The binder covers a largely hydrophobic surface of the polyhydroxyalkanoic acid system protein from Zooshikellaceae, formed by strand residues and the helices beside them, with a few charged and polar side chains also within reach. The binder is a 65-residue minibinder with two helices. Its second helix supplies most of the nonpolar packing, while its first adds salt bridges and a smaller set of other contacts.

Target sequence: MANIEIKRTHGTTIEKAKQAVQQIADEMQSSMGLTCQWDSDYHLTFKQTGVQGSIKVTEERVEIDVKLNAIMKAFKGTIEQQINQRLDKLIKS

Starting binder sequence: MTALDRIRRWVRREQREIDREAEEAKRRAGSDASKKTIEEFARVMKILTTLFALLMILEHIEKND

This is the structural model for those sequences.
């Protein structure tokens, strides 16, 4: 099973980190129509064709887990490469 | 303009670029199956781009704490 997993220490409080996750969930809903659900106080999930995933917030970290379907697994390397290229542009702005 | 506003604008710009590239690729596709695969790839890219912006928001919050 191919996953994209990101774990990042948030360096703030769990509640402020949760607020950041809520902002991203709002953005995904407004820009892509992606429905996100809080399955528990600190565990958000989302699902759409080709991808499903979760964002967990703990005292120390935000943990993102994205599962690709079989077709998208074949593109995992390309997906990661293009994401890193786009992220590099964000950091420099 | 706040750093959060800049991050949000960047996300939307990147999403539009992903859609533009997907439409271009679909025009070159030889089958409906290929077009559906291109659409799925674009959705995954937009979701991941938006999720990576979360990391930038967290960094901003850390700097202001």
């Amino acid at each position: 099973m191919a996953n994209i997993e990101i774990k990042r220490t948030h360096g703030t409080t769990i509640e402020k980190a949760k607020q950041a996750v809520q902002q991203i969930a709002d953005e995904m809903q407004s820009s892509m129509g992606l429905t996100c659900q809080w399955d528990s106080d600190y565990h958000l999930t989302f699902k759409q064709t080709g991808v499903q995933g979760s964002i967990k917030v703990t005292e120390e970290r935000v943990e993102i887990d994205v599962k690709l379907n079989a077709i998208m697994k074949a593109f995992k390397g390309t997906i990661e490469q293009q994401i890193n290229q786009r992220l590099d542009k964000l950091i420099k702005s | 303009m706040t750093a959060l506003d800049r991050i949000r604008r960047w996300v939307r710009r990147e999403q539009r670029e992903i859609d533009r590239e997907a439409e271009e690729a679909k025009r070159r596709a030889g089958s409906d199956a290929s077009k559906k695969t291109i659409e799925e790839f674009a959705r995954v890219m937009k979701i991941l781009t938006t999720l990576f912006a979360l990391l930038m928001i967290l960094e901003h919050i850390e700097k202001n704490d």

All structures here are computed models of the complex, and the binding outcomes are predictions drawn from them, not measurements. Each candidate is compared with the parent sequence, meaning the best design up to that point. Substitutions are always in the binder.

## Candidate 1: W10→F and T50→P

Together, W10→F and T50→P seem not to matter for predicted binding. On the first helix, W10 lies against target R86 and L90, and phenylalanine keeps both while adding L87 and K89. On the second, proline retains the threonine's contact with target M28 but gives up I24 and E27. Binder E59 also gains a salt bridge to target R8. These gains and losses may cancel, and the parent sequence stays.

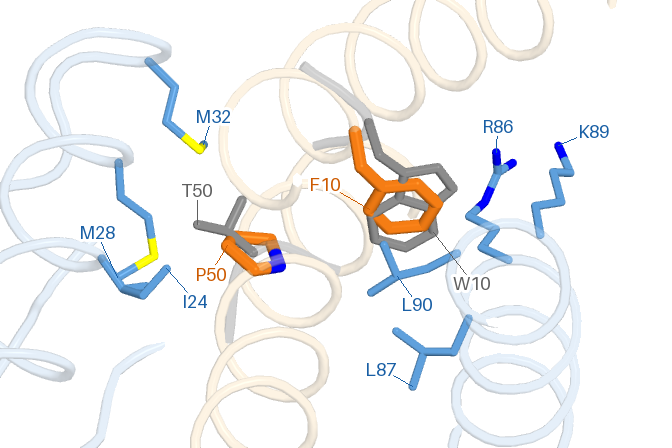
W10→F and T50→P, with old side chains in gray, new ones in orange, and target residues including I24, M28, R86 and L90 in blue. Throughout, dashed lines are the polar contacts of just the one model drawn; the text goes by what most predictions agree on, which may be fewer bonds.

## Candidate 2: E40→A, R43→E and K46→F

When E40→A, R43→E and K46→F enter the second helix, predicted binding declines. Alanine keeps target M72 but loses T49. Glutamate at 43 touches target M32 and Q48, yet cannot donate the hydrogen bond that arginine makes to the T49 backbone. Phenylalanine meets target M32, as lysine does. Loosening the hold on the target's T49 loop is a plausible cause, though no substitution is tested alone. None is kept.

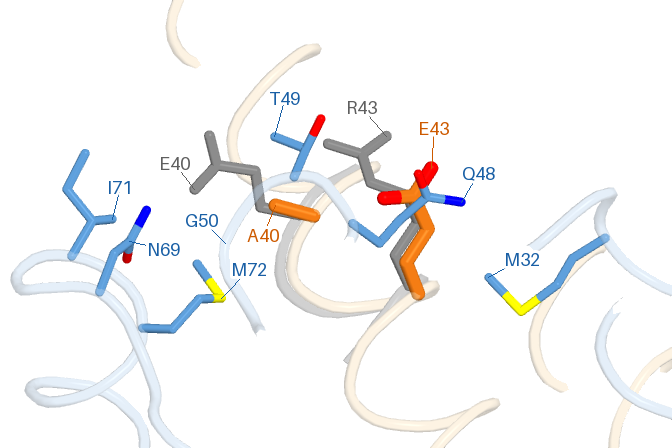
E40→A and R43→E beside target M32, Q48, T49 and M72.

## Candidate 3: F52→I

The computed binding call for F52→I is no change. In the second helix, F52 rests against target I6, I83 and L87. The smaller isoleucine loses I6 and keeps the others, while binder I47 picks up target V51. An aliphatic side chain apparently serves about as well as a ring here. The parent sequence retains F52.

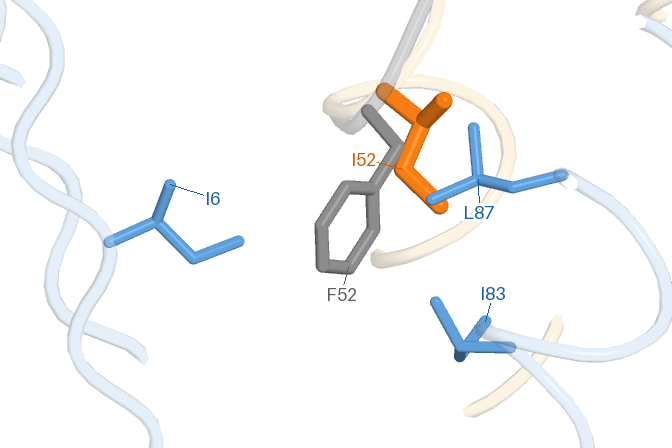
F52→I with target I6, I83 and L87.

## Candidate 4: V11→I and F52→I

In this model, V11→I with F52→I appears to leave the binder better at binding the target. On the first helix, V11 only grazes target E27, whereas isoleucine, one carbon larger, packs against it. Position 52 again gives up target I6. Elsewhere, binder I47 gains target V51 and binder L54 gains target V62, while binder W10 and E21 lose target R86.

Since F52→I alone is neutral, the benefit probably comes from V11→I, by itself or through the pairing. Both substitutions enter the parent sequence.

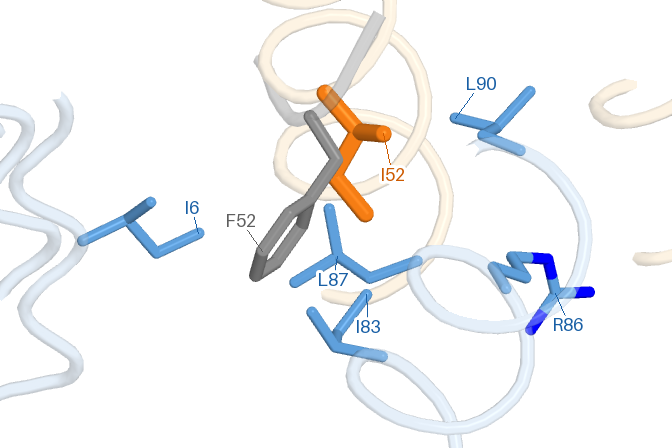
F52→I among target I6, I83, R86, L87 and L90.

## Candidate 5: F41→L, M45→Y and A53→L

The second-helix set F41→L, M45→Y and A53→L seems to hurt predicted binding severely. Binder F41 spans a helical patch of target M72, F75, T78, I79 and Q82, and leucine no longer reaches T78 or Q82. Tyrosine at 45 keeps target I79 and Q82 but loses the methionine's contact with I83. Leucine at 53 settles against target I24, which alanine hardly reaches. Poorer packing around 41 and 45 may outweigh that addition, and the set is dropped.

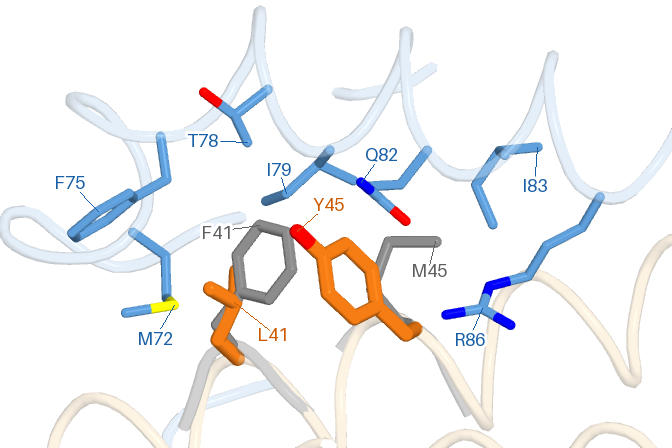
F41→L and M45→Y against target M72, F75, T78, I79, Q82 and I83.

## Candidate 6: I18→T, E40→P and I47→W

With I18→T, E40→P and I47→W in the parent sequence, modeled binding falls sharply. Threonine on the first helix trades packing against target R86 for a hydrogen bond. Proline at 40 loses the glutamate's hydrogen bond to target N69 and may strain the second helix. Tryptophan keeps the contacts of I47 with target M32, L34, F46 and V51 and spreads to K47, Q48, Q52 and V66.

Meanwhile binder E14, M45 and K46 lose their links to target R86, I83 and M32, respectively. The bulky ring may be displacing the binder, although its effect cannot be separated from the others. Nothing carries forward.

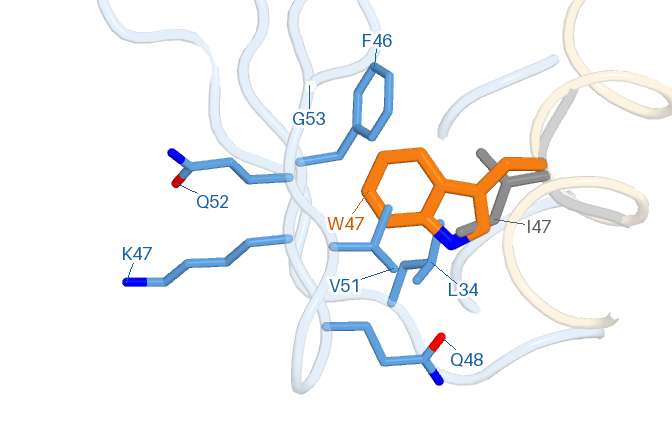
I47→W with target L34, F46, K47, Q48, V51 and Q52.

## Candidate 7: L4→S, E14→W and L54→A

The prediction for L4→S, E14→W and L54→A is a large loss of binding. On the first helix, serine gives up a faint contact with target Q23, and tryptophan replaces the salt bridge to target R86 with packing against R86 and L90. On the second, L54 sits among target A20, V21, I24, I55 and V62, while alanine reaches only I24. Emptying that hydrophobic pocket is a likely cost, possibly compounded by the missing salt bridge. The parent sequence stands.

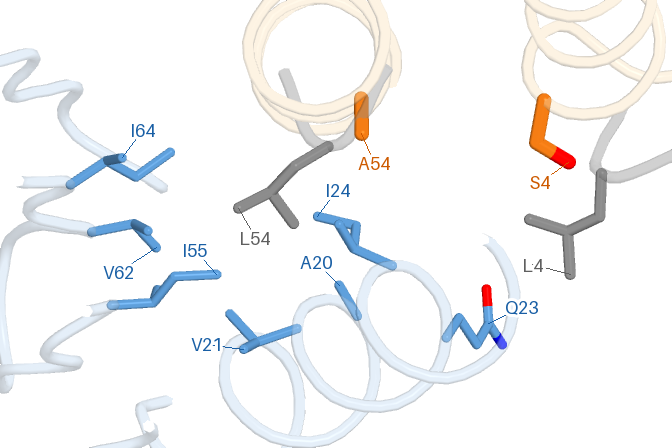
L54→A and L4→S with target A20, V21, Q23, I24, I55 and V62.

## Candidate 8: F41→Q

In this model, F41→Q appears to leave the binder worse at binding the target. Glutamine holds on to target I79 but loses M72, F75, T78 and Q82. Because this substitution comes alone, it ties the decline to position 41. A flexible polar amide is probably a poor replacement for a broad ring on this mostly nonpolar patch, and F41 stays.

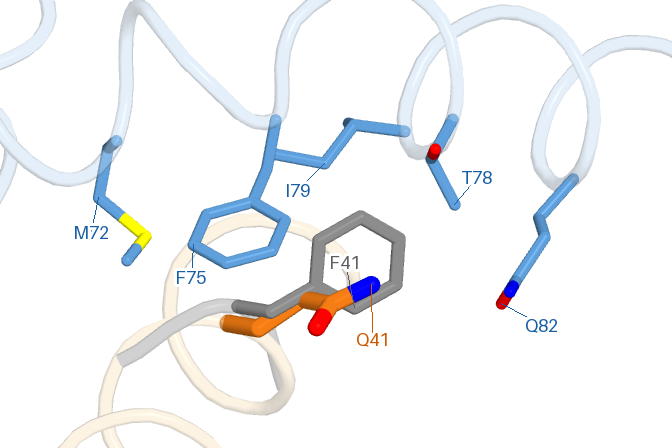
F41→Q facing target M72, F75, T78, I79 and Q82.

## Candidate 9: L48→E

L48→E seems to hurt predicted binding badly. From the middle of the second helix, leucine reaches target I4 and V66 on the strands and I83 on a helix. Glutamate keeps only I83, and nearby binder M45 loses target I79 and I83. The likely problem is a charge placed among hydrophobic side chains, which cannot replace the water it must shed. The parent sequence keeps L48.

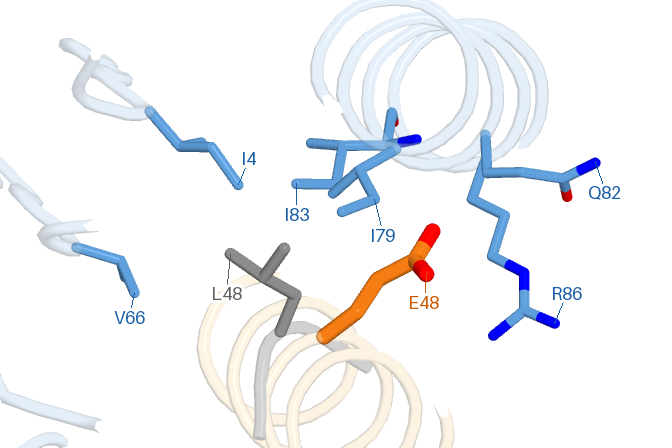
L48→E near target I4, V66, I79 and I83.

## Candidate 10: Q15→Y, F41→T and M45→H

When Q15→Y, F41→T and M45→H are introduced, binding is predicted to decline. On the first helix, tyrosine leans on target S31 but lacks the glutamine's hydrogen bond to it and its contact with M32. Threonine at 41 covers only target F75 and I79, and histidine at 45 keeps target I79 and I83 while losing Q82. Reduced coverage at 41 fits the F41→Q result, though the other substitutions may contribute. All are set aside.

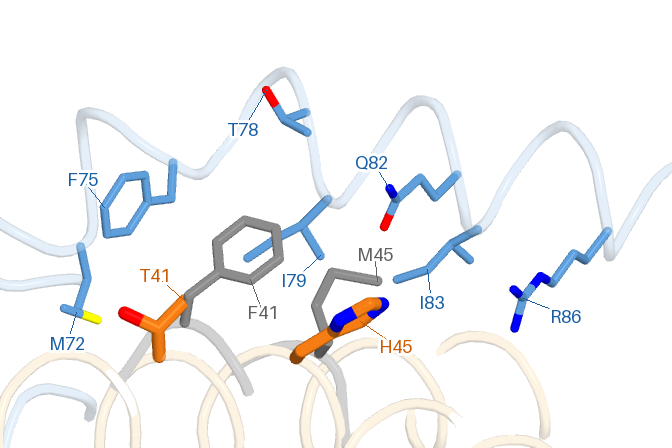
F41→T and M45→H beside target F75, I79, Q82 and I83.

## Candidate 11: F41→I

The computed call for F41→I is a loss of binding. Isoleucine contacts target M72 and F75 but misses T78, I79 and Q82, and binder L54 slips away from target V62. Hydrophobicity alone thus seems insufficient at 41, where the reach and flat shape of phenylalanine probably matter. The same exchange is neutral at 52, so its effect depends on the site. The parent sequence is unchanged.

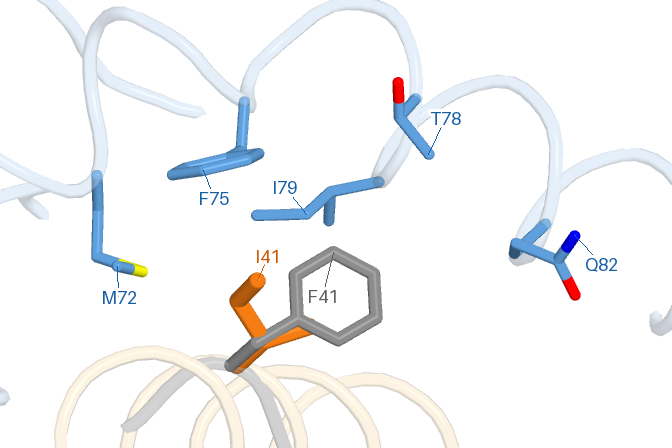
F41→I with target M72, F75, T78, I79 and Q82.

## Candidate 12: E40→F, F41→M and L48→M

As modeled, E40→F, F41→M and L48→M appear to weaken binding. Phenylalanine at 40 loses the hydrogen bond to target N69 and lies against G50, V51, N69 and M72. Methionine at 41 retains only target M72 and T78. Methionine at 48 keeps the leucine's partners, but binder M45 loses target I79 and I83. A ring at 40 apparently does not make up for the thinner packing nearby, and the candidate is dropped.

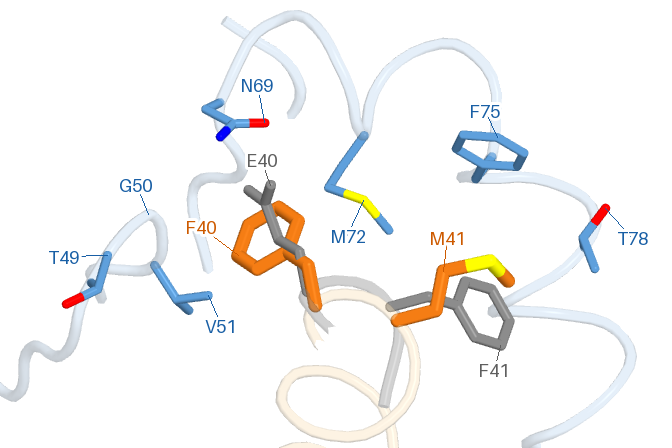
F41→M and E40→F near target G50, V51, N69, M72, F75 and T78.

## Candidate 13: E14→G, I52→F and E62→M

In combination, E14→G, I52→F and E62→M seem to hurt predicted binding. Glycine removes the salt bridge from position 14 to target R86 and may loosen the first helix. Phenylalanine at 52 regains target I6, and methionine at 62 touches target G11 as glutamate does. Binder E21 gains a bridge to target R86, while binder M56 loses target L90. Given the earlier tolerance at 52, E14→G is a reasonable but unproven suspect. None is retained.

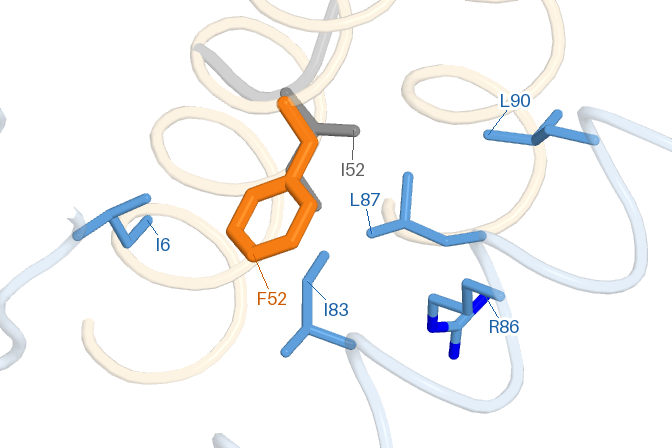
I52→F among target I6, I83, R86, L87 and L90.

## Candidate 14: R8→D and A53→G

Once R8→D and A53→G are placed in the parent sequence, computed binding declines. Binder R8, on the first helix, just brushes target E27, and aspartate puts a negative charge close to that glutamate. Position 53 remains in marginal contact with target I24. Charge repulsion is the more evident explanation, although glycine could also cost some helix stability. The pair is not kept.

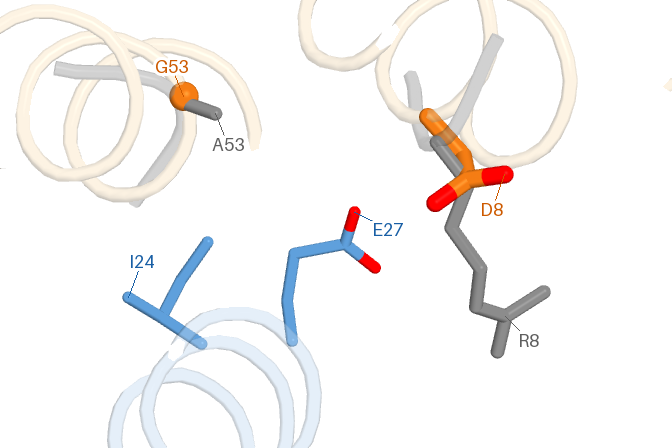
R8→D and A53→G with target I24 and E27.

## Candidate 15: T49→I

The predicted effect of T49→I on binding is no change. Binder T49, on the second helix, both touches and hydrogen-bonds to target R86. Isoleucine lacks the hydroxyl for that bond, but stays against R86 and adds target I83. Extra nonpolar contact may roughly repay the lost polar one. Threonine remains in the parent sequence.

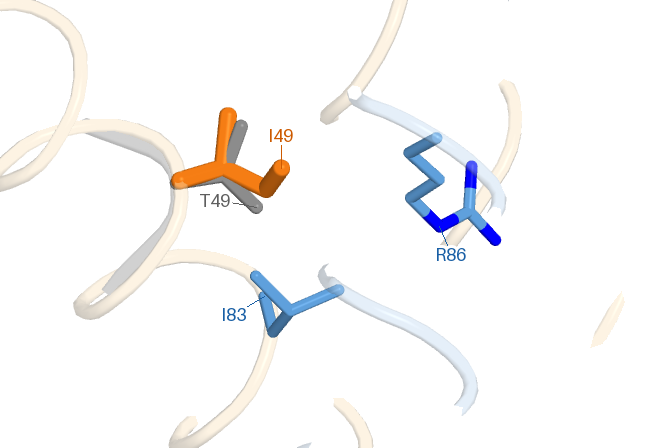
T49→I beside target I83 and R86.

## Candidate 16: R9→A and T50→I

In this model, R9→A and T50→I appear to leave binding no better or worse. Position 9, on the first helix, has no lasting contact with the target in either form. Isoleucine at 50 extends from target M28 to I24 and E27, and binder R8 gains a salt bridge to target E27. However, binder Q15 and R43 lose their hydrogen bonds to the target, which may offset those gains. Neither substitution carries forward.

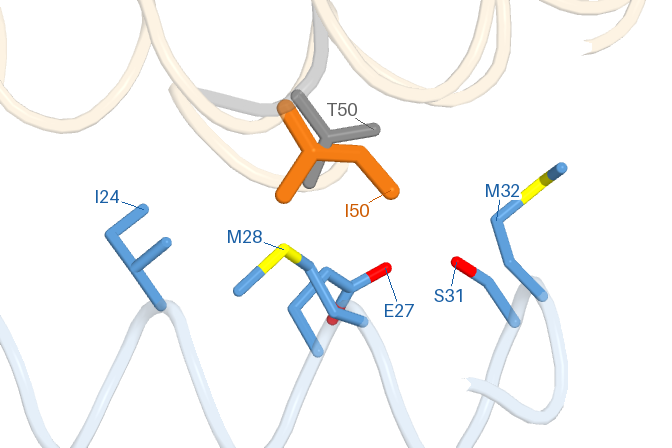
T50→I near target I24, E27, M28, S31 and M32.

## Candidate 17: L4→M

L4→M seems to help predicted binding. Near the start of the first helix, leucine scarcely reaches target Q23, whereas methionine rests against it. No other contact changes, which suggests that the longer, unbranched side chain closes a small gap at the edge of the interface. M4 becomes part of the parent sequence.

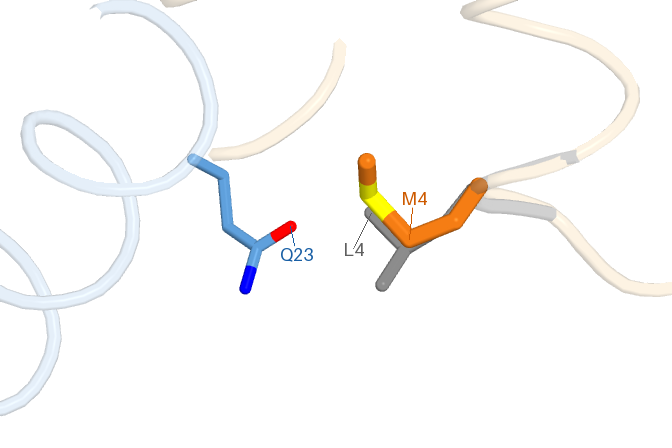
L4→M beside target Q23.

## Candidate 18: A53→G, I57→L and E62→R

When A53→G, I57→L and E62→R are introduced into the second helix, predicted binding improves. Glycine, like alanine, only skims target I24. Leucine at 57 keeps target A20 and shifts from I24 to Q23, while binder M4 picks up target I24. Arginine at 62 packs against target G11, which glutamate hardly touches in this parent sequence. Binder I52 gains target I83, and binder L54 exchanges target V62 for I55.

A closer fit at this end of the binder may explain the gain, but no single substitution can be credited. All three are kept.

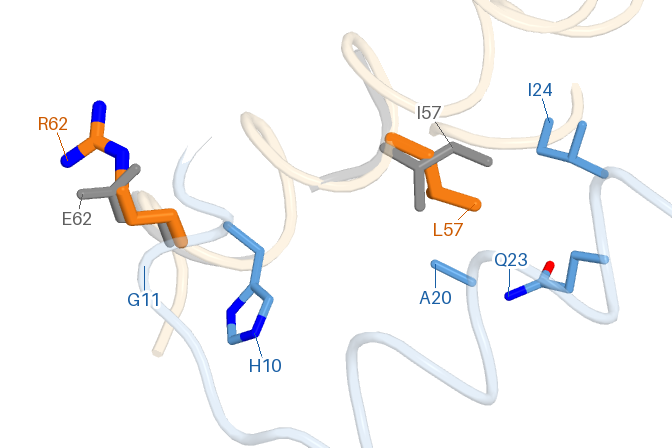
I57→L and E62→R with target H10, G11, A20, Q23 and I24.

## What the predictions favor

Candidate 18 is the best design overall and is predicted to bind far better than the start. It carries L4→M, V11→I, F52→I, A53→G, I57→L and E62→R.

Final binder sequence: MTAMDRIRRWIRREQREIDREAEEAKRRAGSDASKKTIEEFARVMKILTTLIGLLMLLEHIRKND

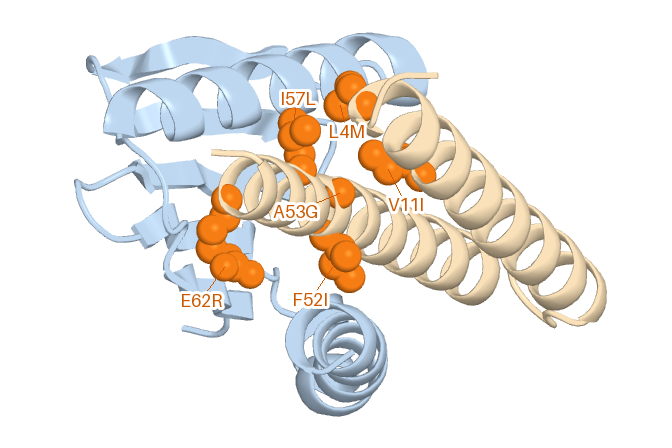
The whole final complex, with the target in pale blue, the binder in pale orange and side chains that differ from the start as orange spheres.

The predictions favor a continuous hydrophobic face on the binder's second helix. The firmest evidence is for phenylalanine at 41, over target M72, F75, T78 and I79, and an uncharged hydrophobic residue such as leucine at 48, against target I4, V66 and I83. Medium aliphatic side chains at 47 and 54 also look preferable, though these positions change only in combinations. Binder L51 and L58 continue the face but are untested. Position 52 accepts isoleucine or phenylalanine, and 49 and 50 tolerate some variation.

Around this core, the models favor side chains long enough to reach the target helix bearing Q23 and E27, namely methionine at 4 and probably isoleucine at 11. Binder G53, L57 and R62 are favored as a group. The best design also matches charges, with binder R8 and R12 facing target E27, binder E14 facing target R86, and binder D65 facing target K16.

The predictions argue against a smaller or polar residue at 41 and a negative charge at 48. More tentatively, they disfavor alanine at 54, tryptophan at 47, an acid beside target E27, and removal of the polar links made by binder E14, E40 and R43. Added contacts look most useful when the hydrophobic core stays filled.